The target is a bacterial PAS domain-containing protein, and the sequence used may represent just one of its domains. Its binding site spans a largely hydrophobic helix, the adjacent face of a β-sheet and the surrounding loops.

Target sequence: MDKPPSLGSVSTLPRRSATPASDYRRMVEAVEDYAIFMLDANGVILSWNRGAQRLKAYEADEIIGRHFSIFYPPELLARRWPEHELAVAVQVGKYEEEGWRLRKDGTRFWASVIITRIDGDQGQVLGFVKVTRDLTERQR

The starting design was a 67-residue minibinder with three helices: MEERDEAEEKFLTLMKLYFRAVKSGEFPDLGDDEGFIEFLARQTGMTPEDFASLLLSIISLLFRRRR

Backbone model:
Amino acid sequence: MDKPPSLGSVSTLPRRSATPASDYRRMVEAVEDYAIFMLDANGVILSWNRGAQRLKAYEADEIIGRHFSIFYPPELLARRWPEHELAVAVQVGKYEEEGWRLRKDGTRFWASVIITRIDGDQGQVLGFVKVTRDLTERQR
Amino acid sequence: MEERDEAEEKFLTLMKLYFRAVKSGEFPDLGDDEGFIEFLARQTGMTPEDFASLLLSIISLLFRRRR
Repeated sequence: MDKPPSLGSVSTLPRRSATPASDYRRMVEAVEDYAIFMLDANGVILSWNRGAQRLKAYEADEIIGRHFSIFYPPELLARRWPEHELAVAVQVGKYEEEGWRLRKDGTRFWASVIITRIDGDQGQVLGFVKVTRDLTERQR
Repeated sequence: MEERDEAEEKFLTLMKLYFRAVKSGEFPDLGDDEGFIEFLARQTGMTPEDFASLLLSIISLLFRRRR
């Protein structure tokens, strides 16, 4: 009765994207300009996209399971800044800032960071997603 | 700021789907952002290119200055 047409699932149409295949690759590359990763409610890393790997230089298999504080310079750790960020995200639903973060080799980069709280269906905090954009070139 | 508020709501919806997939292990063999994009595109009933375009527009709005 209601069968989707298996042939010509086409898109007969170009819709918005002009050339879907070539535009798609550029869009994927643009997504990879952002470091995107998930944290559990305790700040433990659950996922790690290619943008995060490029920016922070950790491979996923060496970083998943670690605490996200590993990206913070010592002066921010001394102020308990990672904990502060998650506490604000819990209280408000999100947190935003610009600040120094560390790559795997210890070099610093200036990051614009957004943290969004992820709630379960009953309002409990399940974890967070962090999206980071590298602004180092603007720091000259 | 209504446009940014809408982007935040959409982002949260998408990230809940992604979070659930990560917790269930549905991403163990996806090695790149194309796999992430294709998965979420399917969950939302969109083509991968439409989804990637939507995601980029959402993320761009999240980083836009508020004033």

Nothing here rests on binding measurements; every structure and outcome was computed. Each trial was built on, and compared with, the best design up to that point, called the baseline.

Trial 1 made I37W in the binder's second helix, where Ile37 lay against the target's Tyr24, Val28 and Val31. Against the baseline, the variant was predicted to lose on affinity. Of those partners, tryptophan kept only Val31, and the binder's Asp33 lost its hydrogen bond to the target's Asn49. The indole was probably too bulky for this spot on the helix.

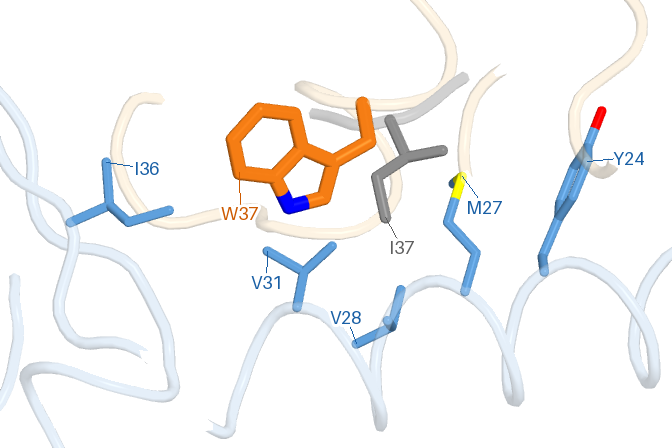
I37W beside the target's Tyr24, Val28 and Val31, with the old side chain gray, the new one orange and target residues blue. In every panel, a dashed line is a polar contact in that particular model; a bond that most other predictions lack is treated as absent in the text.

Trial 2 combined F19L+D33A. Phe19, in the first helix, nestled among the target's Met38, Leu46, Ile118, Leu126 and Gly127. Asp33, in the second, hydrogen-bonded to the target's Asn49 and Arg50 backbone but sat near the like-charged Glu32. Put simply, the modelled binder held on about as tightly as before. Leucine kept every partner except Leu46, alanine touched only Glu32, and the binder's Lys16 and Arg20 gained salt bridges to the target's Asp121. Gains and losses may have cancelled.

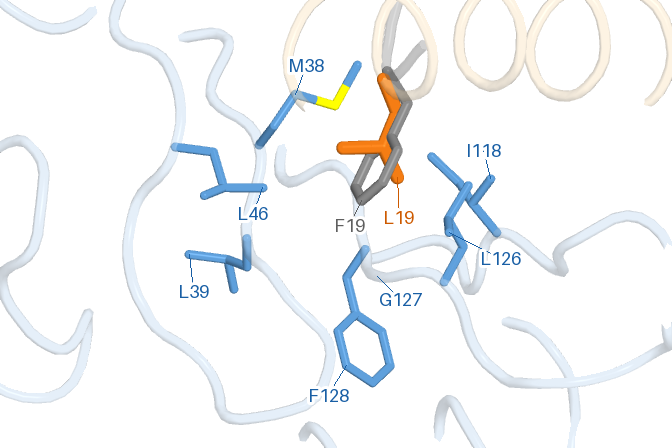
F19L among the target's Met38, Leu46, Ile118 and Leu126.

Trial 3 made L12R in the first helix, where Leu12 only grazed the target's Thr116, Arg117 and Ile118. Predicted binding went up, and the substitution entered the baseline. Arginine rested on Thr116 and hydrogen-bonded to the backbones of Gly93 and Arg117, while the binder's Lys16 engaged the target's Asp119 backbone and Asp121. A long side chain with several hydrogen-bond donors apparently suited the exposed backbone here better than leucine did.

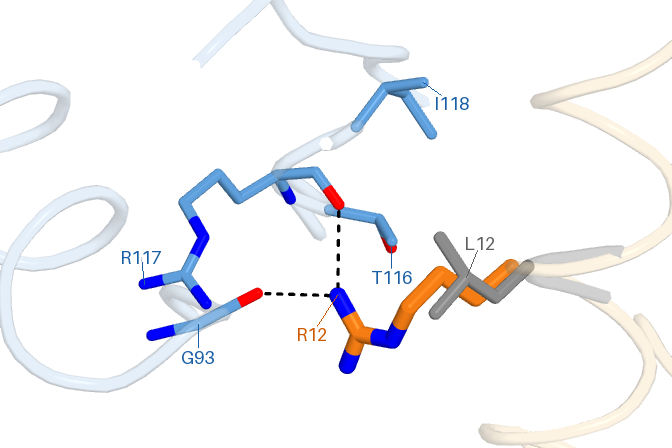
L12R with the target's Gly93, Thr116, Arg117 and Ile118.

Trial 4 combined V22L+L30A+L55F. Val22, in the first helix, touched the target's Met38; Leu30, in the following loop, brushed Trp48, Ala60 and Ile64; and Leu55, in the third helix, met Val31. The trio was expected to strengthen the complex, and all three were carried forward. Leu22 added the target's Ser47 and Phe55 added Ile36, while the binder's Ala30 stayed peripheral. The larger hydrophobic side chains plausibly filled spare room, though no substitution was tested alone.

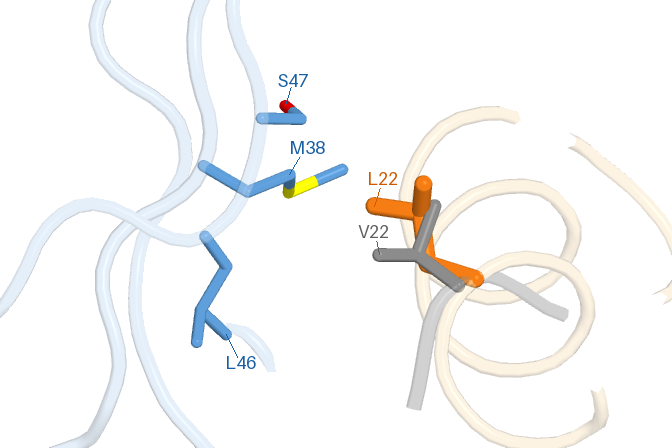
V22L beside the target's Met38, Leu46 and Ser47.

Trial 5 paired L62V+R66T near the binder's C-terminus. Leu62 made glancing contact with the target's Glu96 and Ile114, and Arg66 lay near the like-charged Lys94. Under these substitutions, the modelled interface became weaker. Valine settled against Ile114, threonine had no lasting partner, and the binder's Phe11 lost contact with the target's Thr116. Removing a repulsion might have been expected to help, and the contacts did not clearly explain the decline.

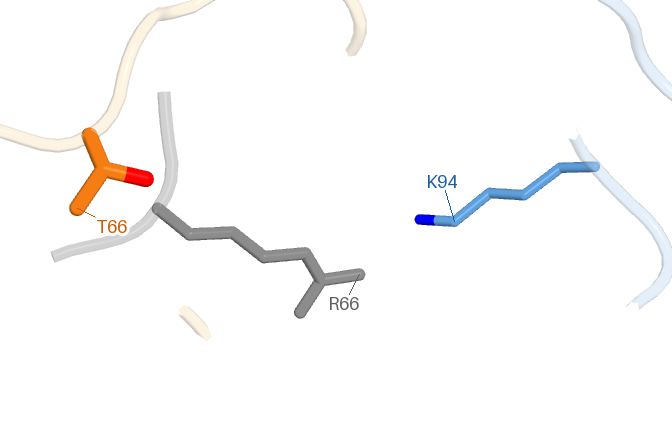
R66T near the target's Lys94.

Trial 6 made S60R in the third helix, where Ser60 had no consistent contact with the target. The variant tied with the baseline on predicted affinity. Arginine merely skimmed the target's Ala30 and Tyr34, so it probably remained mostly in solvent.

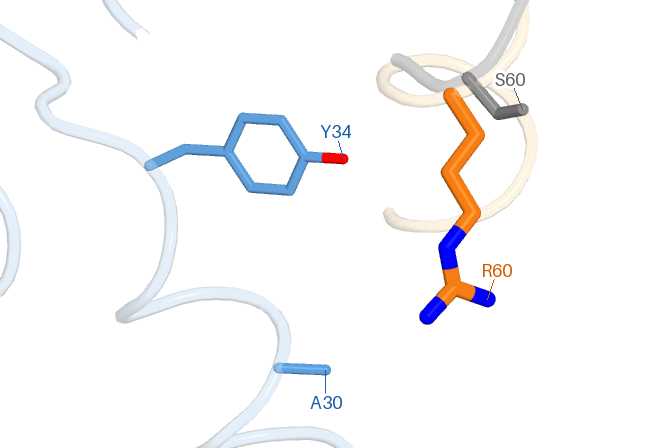
S60R near the target's Ala30 and Tyr34.

Trial 7 made D29L in the loop after the first helix. Asp29 leaned on the target's Ile64 and shared a backbone-to-backbone hydrogen bond with Trp48. In short, the binder was predicted to stick much as before. Leucine preserved both contacts, suggesting that neither needed the negative charge and that hydrophobicity alone added little.

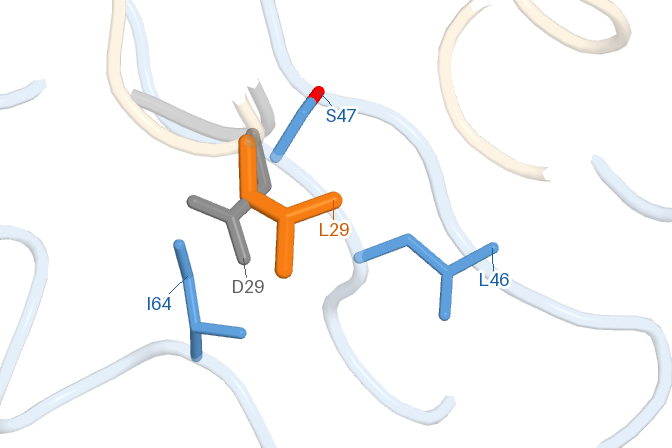
D29L beside the target's Leu46, Ser47 and Ile64.

Trial 8 made F11K in the first helix, where Phe11 covered Thr116, Val129 and Val131 on the target's sheet. Computed binding went down sharply. The variant could not be placed on the target with confidence, so its contacts were unknown. Most likely, lysine removed a hydrophobic anchor and brought a charge to a surface unable to compensate for it.

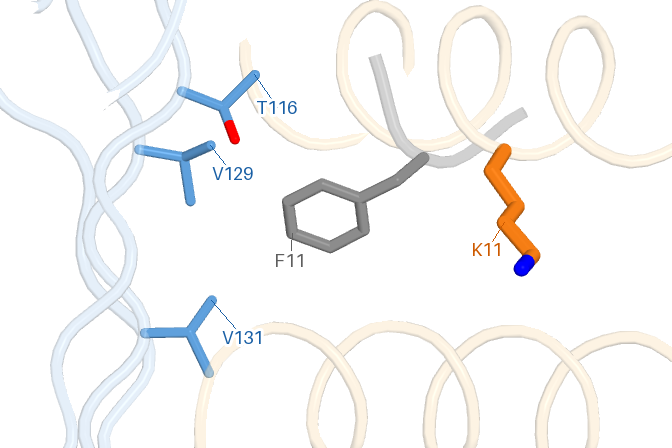
F11K, with the variant laid onto the earlier design's pose, by the target's Thr116, Val129 and Val131.

Trial 9 combined Y18F+D33G+I59L, one substitution in each helix. Tyr18 touched the target's Met38, Asp33 lay against Val31 and Glu32 while hydrogen-bonding to Asn49 and Arg50, and Ile59 met Tyr34. The set was expected to leave the complex essentially unchanged. Phe18 kept Met38 and added Ser47, Leu59 kept Tyr34, and Gly33 made no steady contact. The binder's Asp29 also lost its backbone bond to the target's Trp48. Aspartate at 33 seemed dispensable, perhaps because repulsion from Glu32 offset its hydrogen bonds.

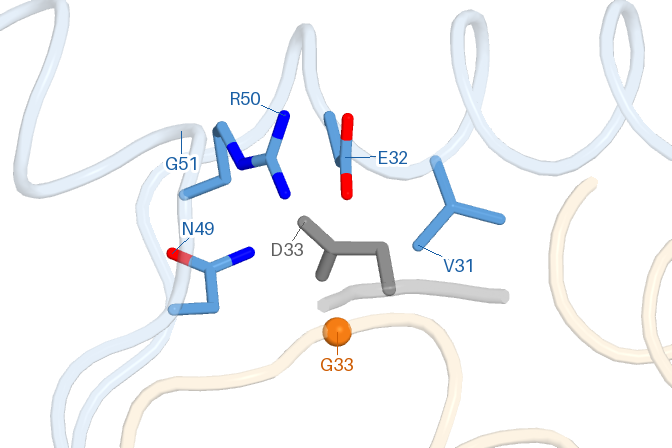
D33G near the target's Val31, Glu32, Asn49 and Arg50.

Trial 10 combined K16R+A52V+L56T. Lys16 touched the target's Ile118 and Gly120, bonded to the Asp119 backbone and formed a salt bridge with Asp121. In the third helix, Ala52 met the target's Tyr24 and Met27, and Leu56 met Met27, Ala30 and Val31. The predicted interface became neither stronger nor weaker. Arginine kept both polar interactions, valine traded Tyr24 for Val31, and threonine retained only Ala30. The binder's Phe36 also reached the target's Val31, which may have helped make up for the shorter side chain at 56.

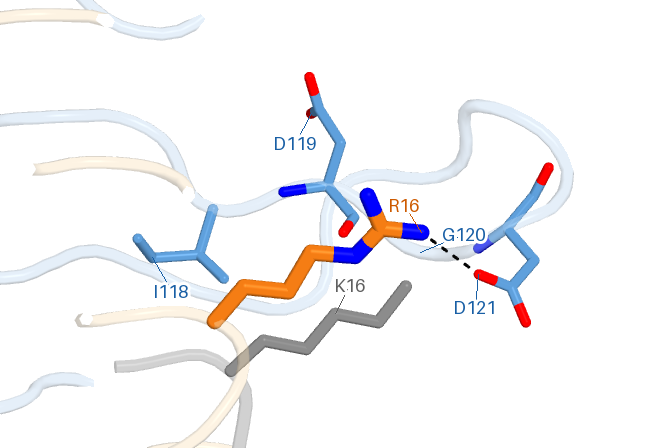
K16R with the target's Ile118, Asp119, Gly120 and Asp121.

Trial 11 paired R12K+L62F. Arg12 lay on the target's Thr116 and bonded to the Gly93 and Arg117 backbones, while Leu62 grazed Glu96 and Ile114. Against the baseline, the pair lost on predicted affinity. Lysine kept Thr116 and found a salt bridge with Asp119, but gave up both backbone bonds and sat near the positive Arg117. Phenylalanine rested on Ile114. Arginine's hydrogen bonding may have mattered more than charge alone, although L62F could equally have contributed.

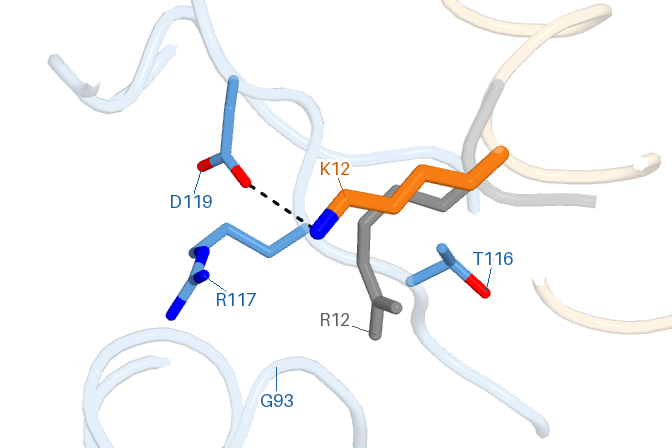
R12K with the target's Gly93, Thr116, Arg117 and Asp119.

Trial 12 made R20K in the first helix, where Arg20 formed a salt bridge with the target's Asp121. Put simply, the modelled grip was about the same. Lysine maintained the bridge, so either positive side chain appeared to serve.

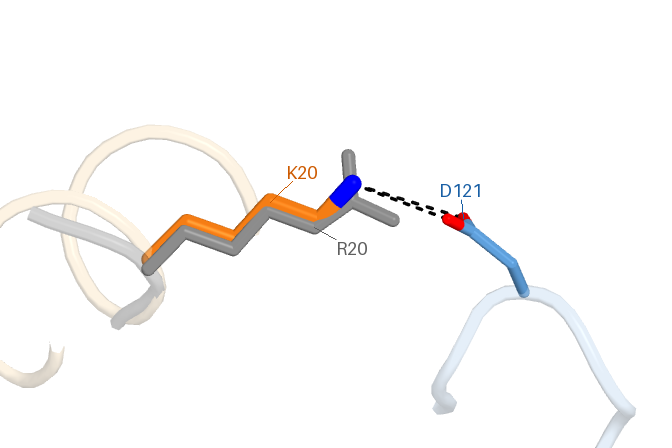
R20K beside the target's Asp121.

Trial 13 made E34R in the second helix, where Glu34 lay against the target's Tyr24 and Val28. Predicted binding stayed roughly put. Arginine kept Tyr24 and lost Val28. Neither side chain formed a salt bridge to the target, which may explain why reversing the charge mattered so little.

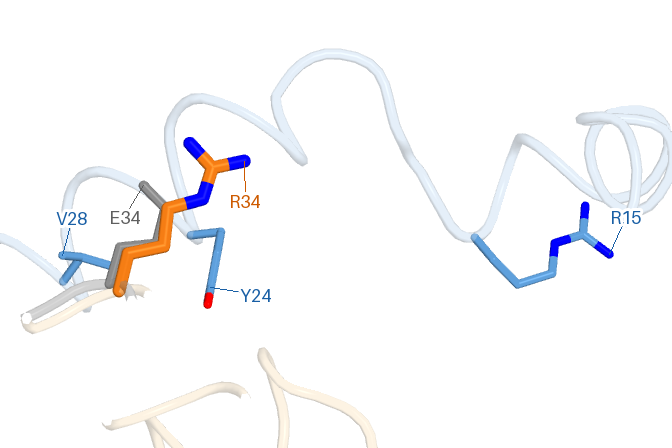
E34R near the target's Arg15, Tyr24 and Val28.

Trial 14 paired D29P+D33A. Asp29 touched the target's Ile64 and bonded to the Trp48 backbone, while Asp33 bonded to Asn49 and Arg50 and lay against Val31 and the like-charged Glu32. The pair was expected to strengthen the complex, and it joined the baseline. Proline kept both contacts and added Ser47. Alanine fitted against Val28, Val31 and Glu32, with a backbone hydrogen bond to Glu32, and the binder's Gly31 gained a backbone bond to the target's Arg50. Proline may have stiffened the loop while alanine relieved repulsion. However, D33A had been part of a tie in trial 2 and D29P was never tried alone, so neither could take sole credit.

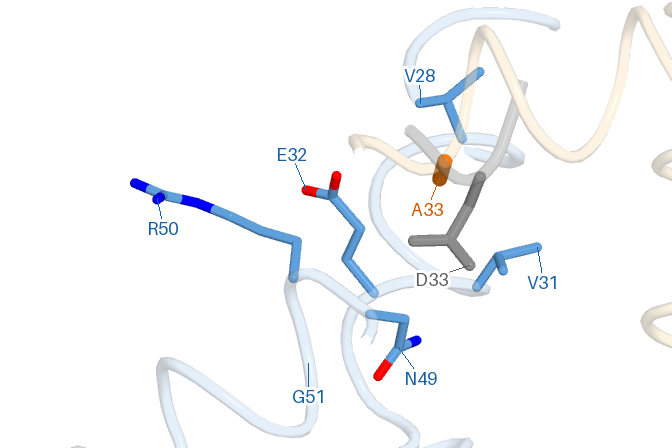
D33A among the target's Val28, Val31, Glu32, Asn49 and Arg50.

Trial 15 combined R12Q+K16I+F19E, all in the first helix. Arg12 bonded to the target's Gly93 and Arg117, Lys16 engaged Asp119 and Asp121, and Phe19 filled the hydrophobic patch around Met38, Ile118 and Leu126. Under these substitutions, the modelled interface became far weaker. Glutamine and isoleucine had no stable partners, and glutamate only brushed Leu126. Losing the polar links while placing a carboxylate at a greasy site probably loosened the helix, though the individual costs could not be separated.

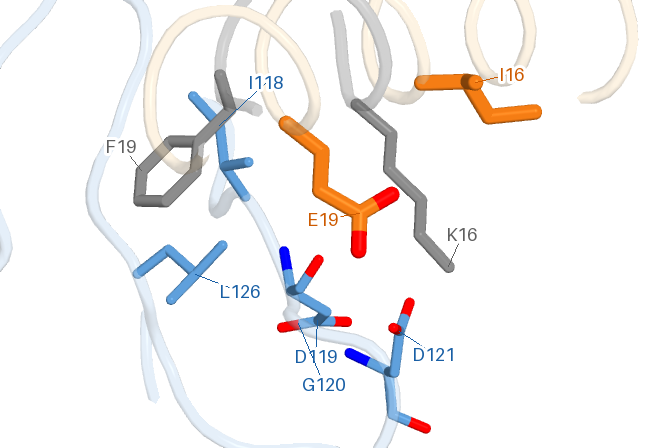
F19E and K16I, with the old binder laid onto the new pose, near the target's Ile118, Asp119, Asp121 and Leu126.

Trial 16 combined E8Q+A52I+L56M. Glu8, in the first helix, formed a salt bridge with the target's Lys94 but lay near Glu96. Ala52 met the target's Tyr24 and Met27, and Leu56 met Met27, Ala30 and Val31. The variant tied with the baseline on computed affinity. Glutamine exchanged the charge interactions for a hydrogen bond to Thr116, isoleucine added Val28, and methionine lost Met27. The binder's Ile37 meanwhile lost the target's Tyr24 and Val28, so packing seemed to be redistributed rather than improved.

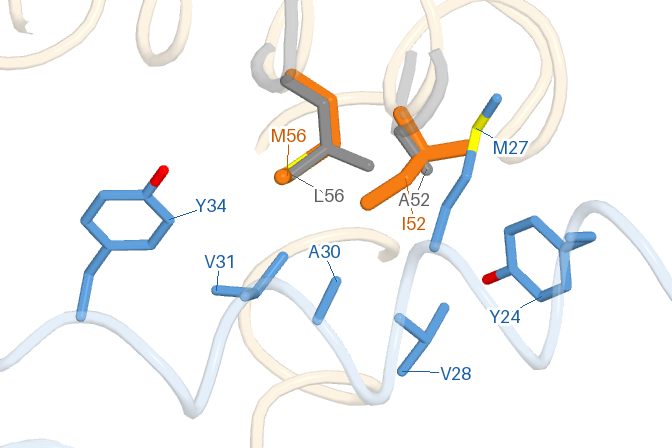
L56M and A52I against the target's Tyr24, Met27, Val28, Ala30 and Val31.

Trial 17 paired F19L+S53A. Phe19 occupied its patch around the target's Met38, Leu46, Ile118 and Leu126, while Ser53, in the third helix, hardly reached Met27. The binder was predicted to stick about as well as before. Leucine again gave up only Leu46, and alanine remained marginal. The binder's Tyr18 and Lys23 gained hydrogen bonds to the target's Ser47 and Leu126 backbone, while its Pro29 lost Ser47 and its Gly31 lost Arg50. Together with trial 2, this suggested that position 19 needed a hydrophobic side chain, but not necessarily a ring.

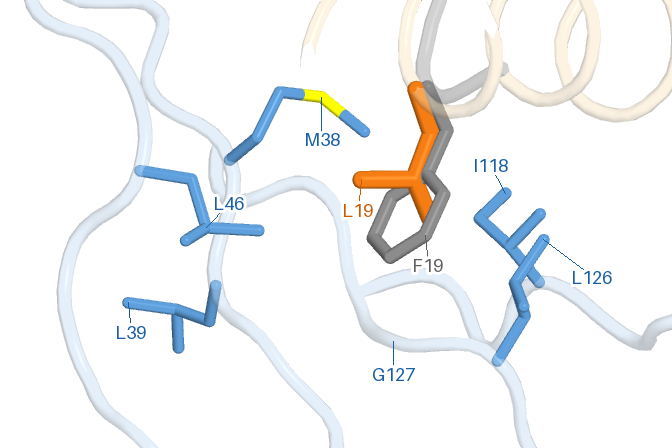
F19L with the target's Met38, Leu46, Ile118, Leu126 and Gly127.

The best design overall came from trial 14 and carried L12R+V22L+D29P+L30A+D33A+L55F. It was predicted to bind far better than the starting design, with a confidently modelled interface.

Final sequence: MEERDEAEEKFRTLMKLYFRALKSGEFPPAGDAEGFIEFLARQTGMTPEDFASLFLSIISLLFRRRR

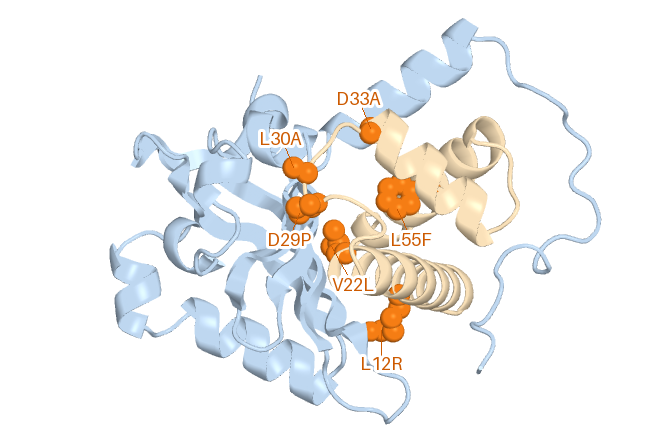
The final complex, with the target pale blue, the binder pale orange and side chains that differ from the start shown as orange spheres.

For this target, the predictions favored a first helix anchored on the sheet by hydrophobic side chains: Phe11 over the target's Val129 and Val131, and phenylalanine or leucine at 19 among its Met38, Ile118 and Leu126. Beside these anchors, they favored arginine at 12 for bonding to the target's backbone, and either lysine or arginine at 16 and 20, facing its Asp121.

The best design also used Leu22 against the target's Met38, a Pro29 loop bonded to its Trp48 and Arg50 backbones, and a small, neutral Ala33 beside its Glu32. The binder's Ile37 and Phe55 covered the target's helix and neighboring Ile36, while Phe63, never varied, lay among its Tyr34, Ile114 and Val131. Binder positions 34, 52, 56 and 60 tolerated the substitutions tried, with no predicted gain.

The predictions argued against lysine at 11 and tryptophan at 37. Less conclusively, because these came only in combinations, they disfavored an acid at 19, giving up Arg12 or the positive charge at 16, and replacing Leu62.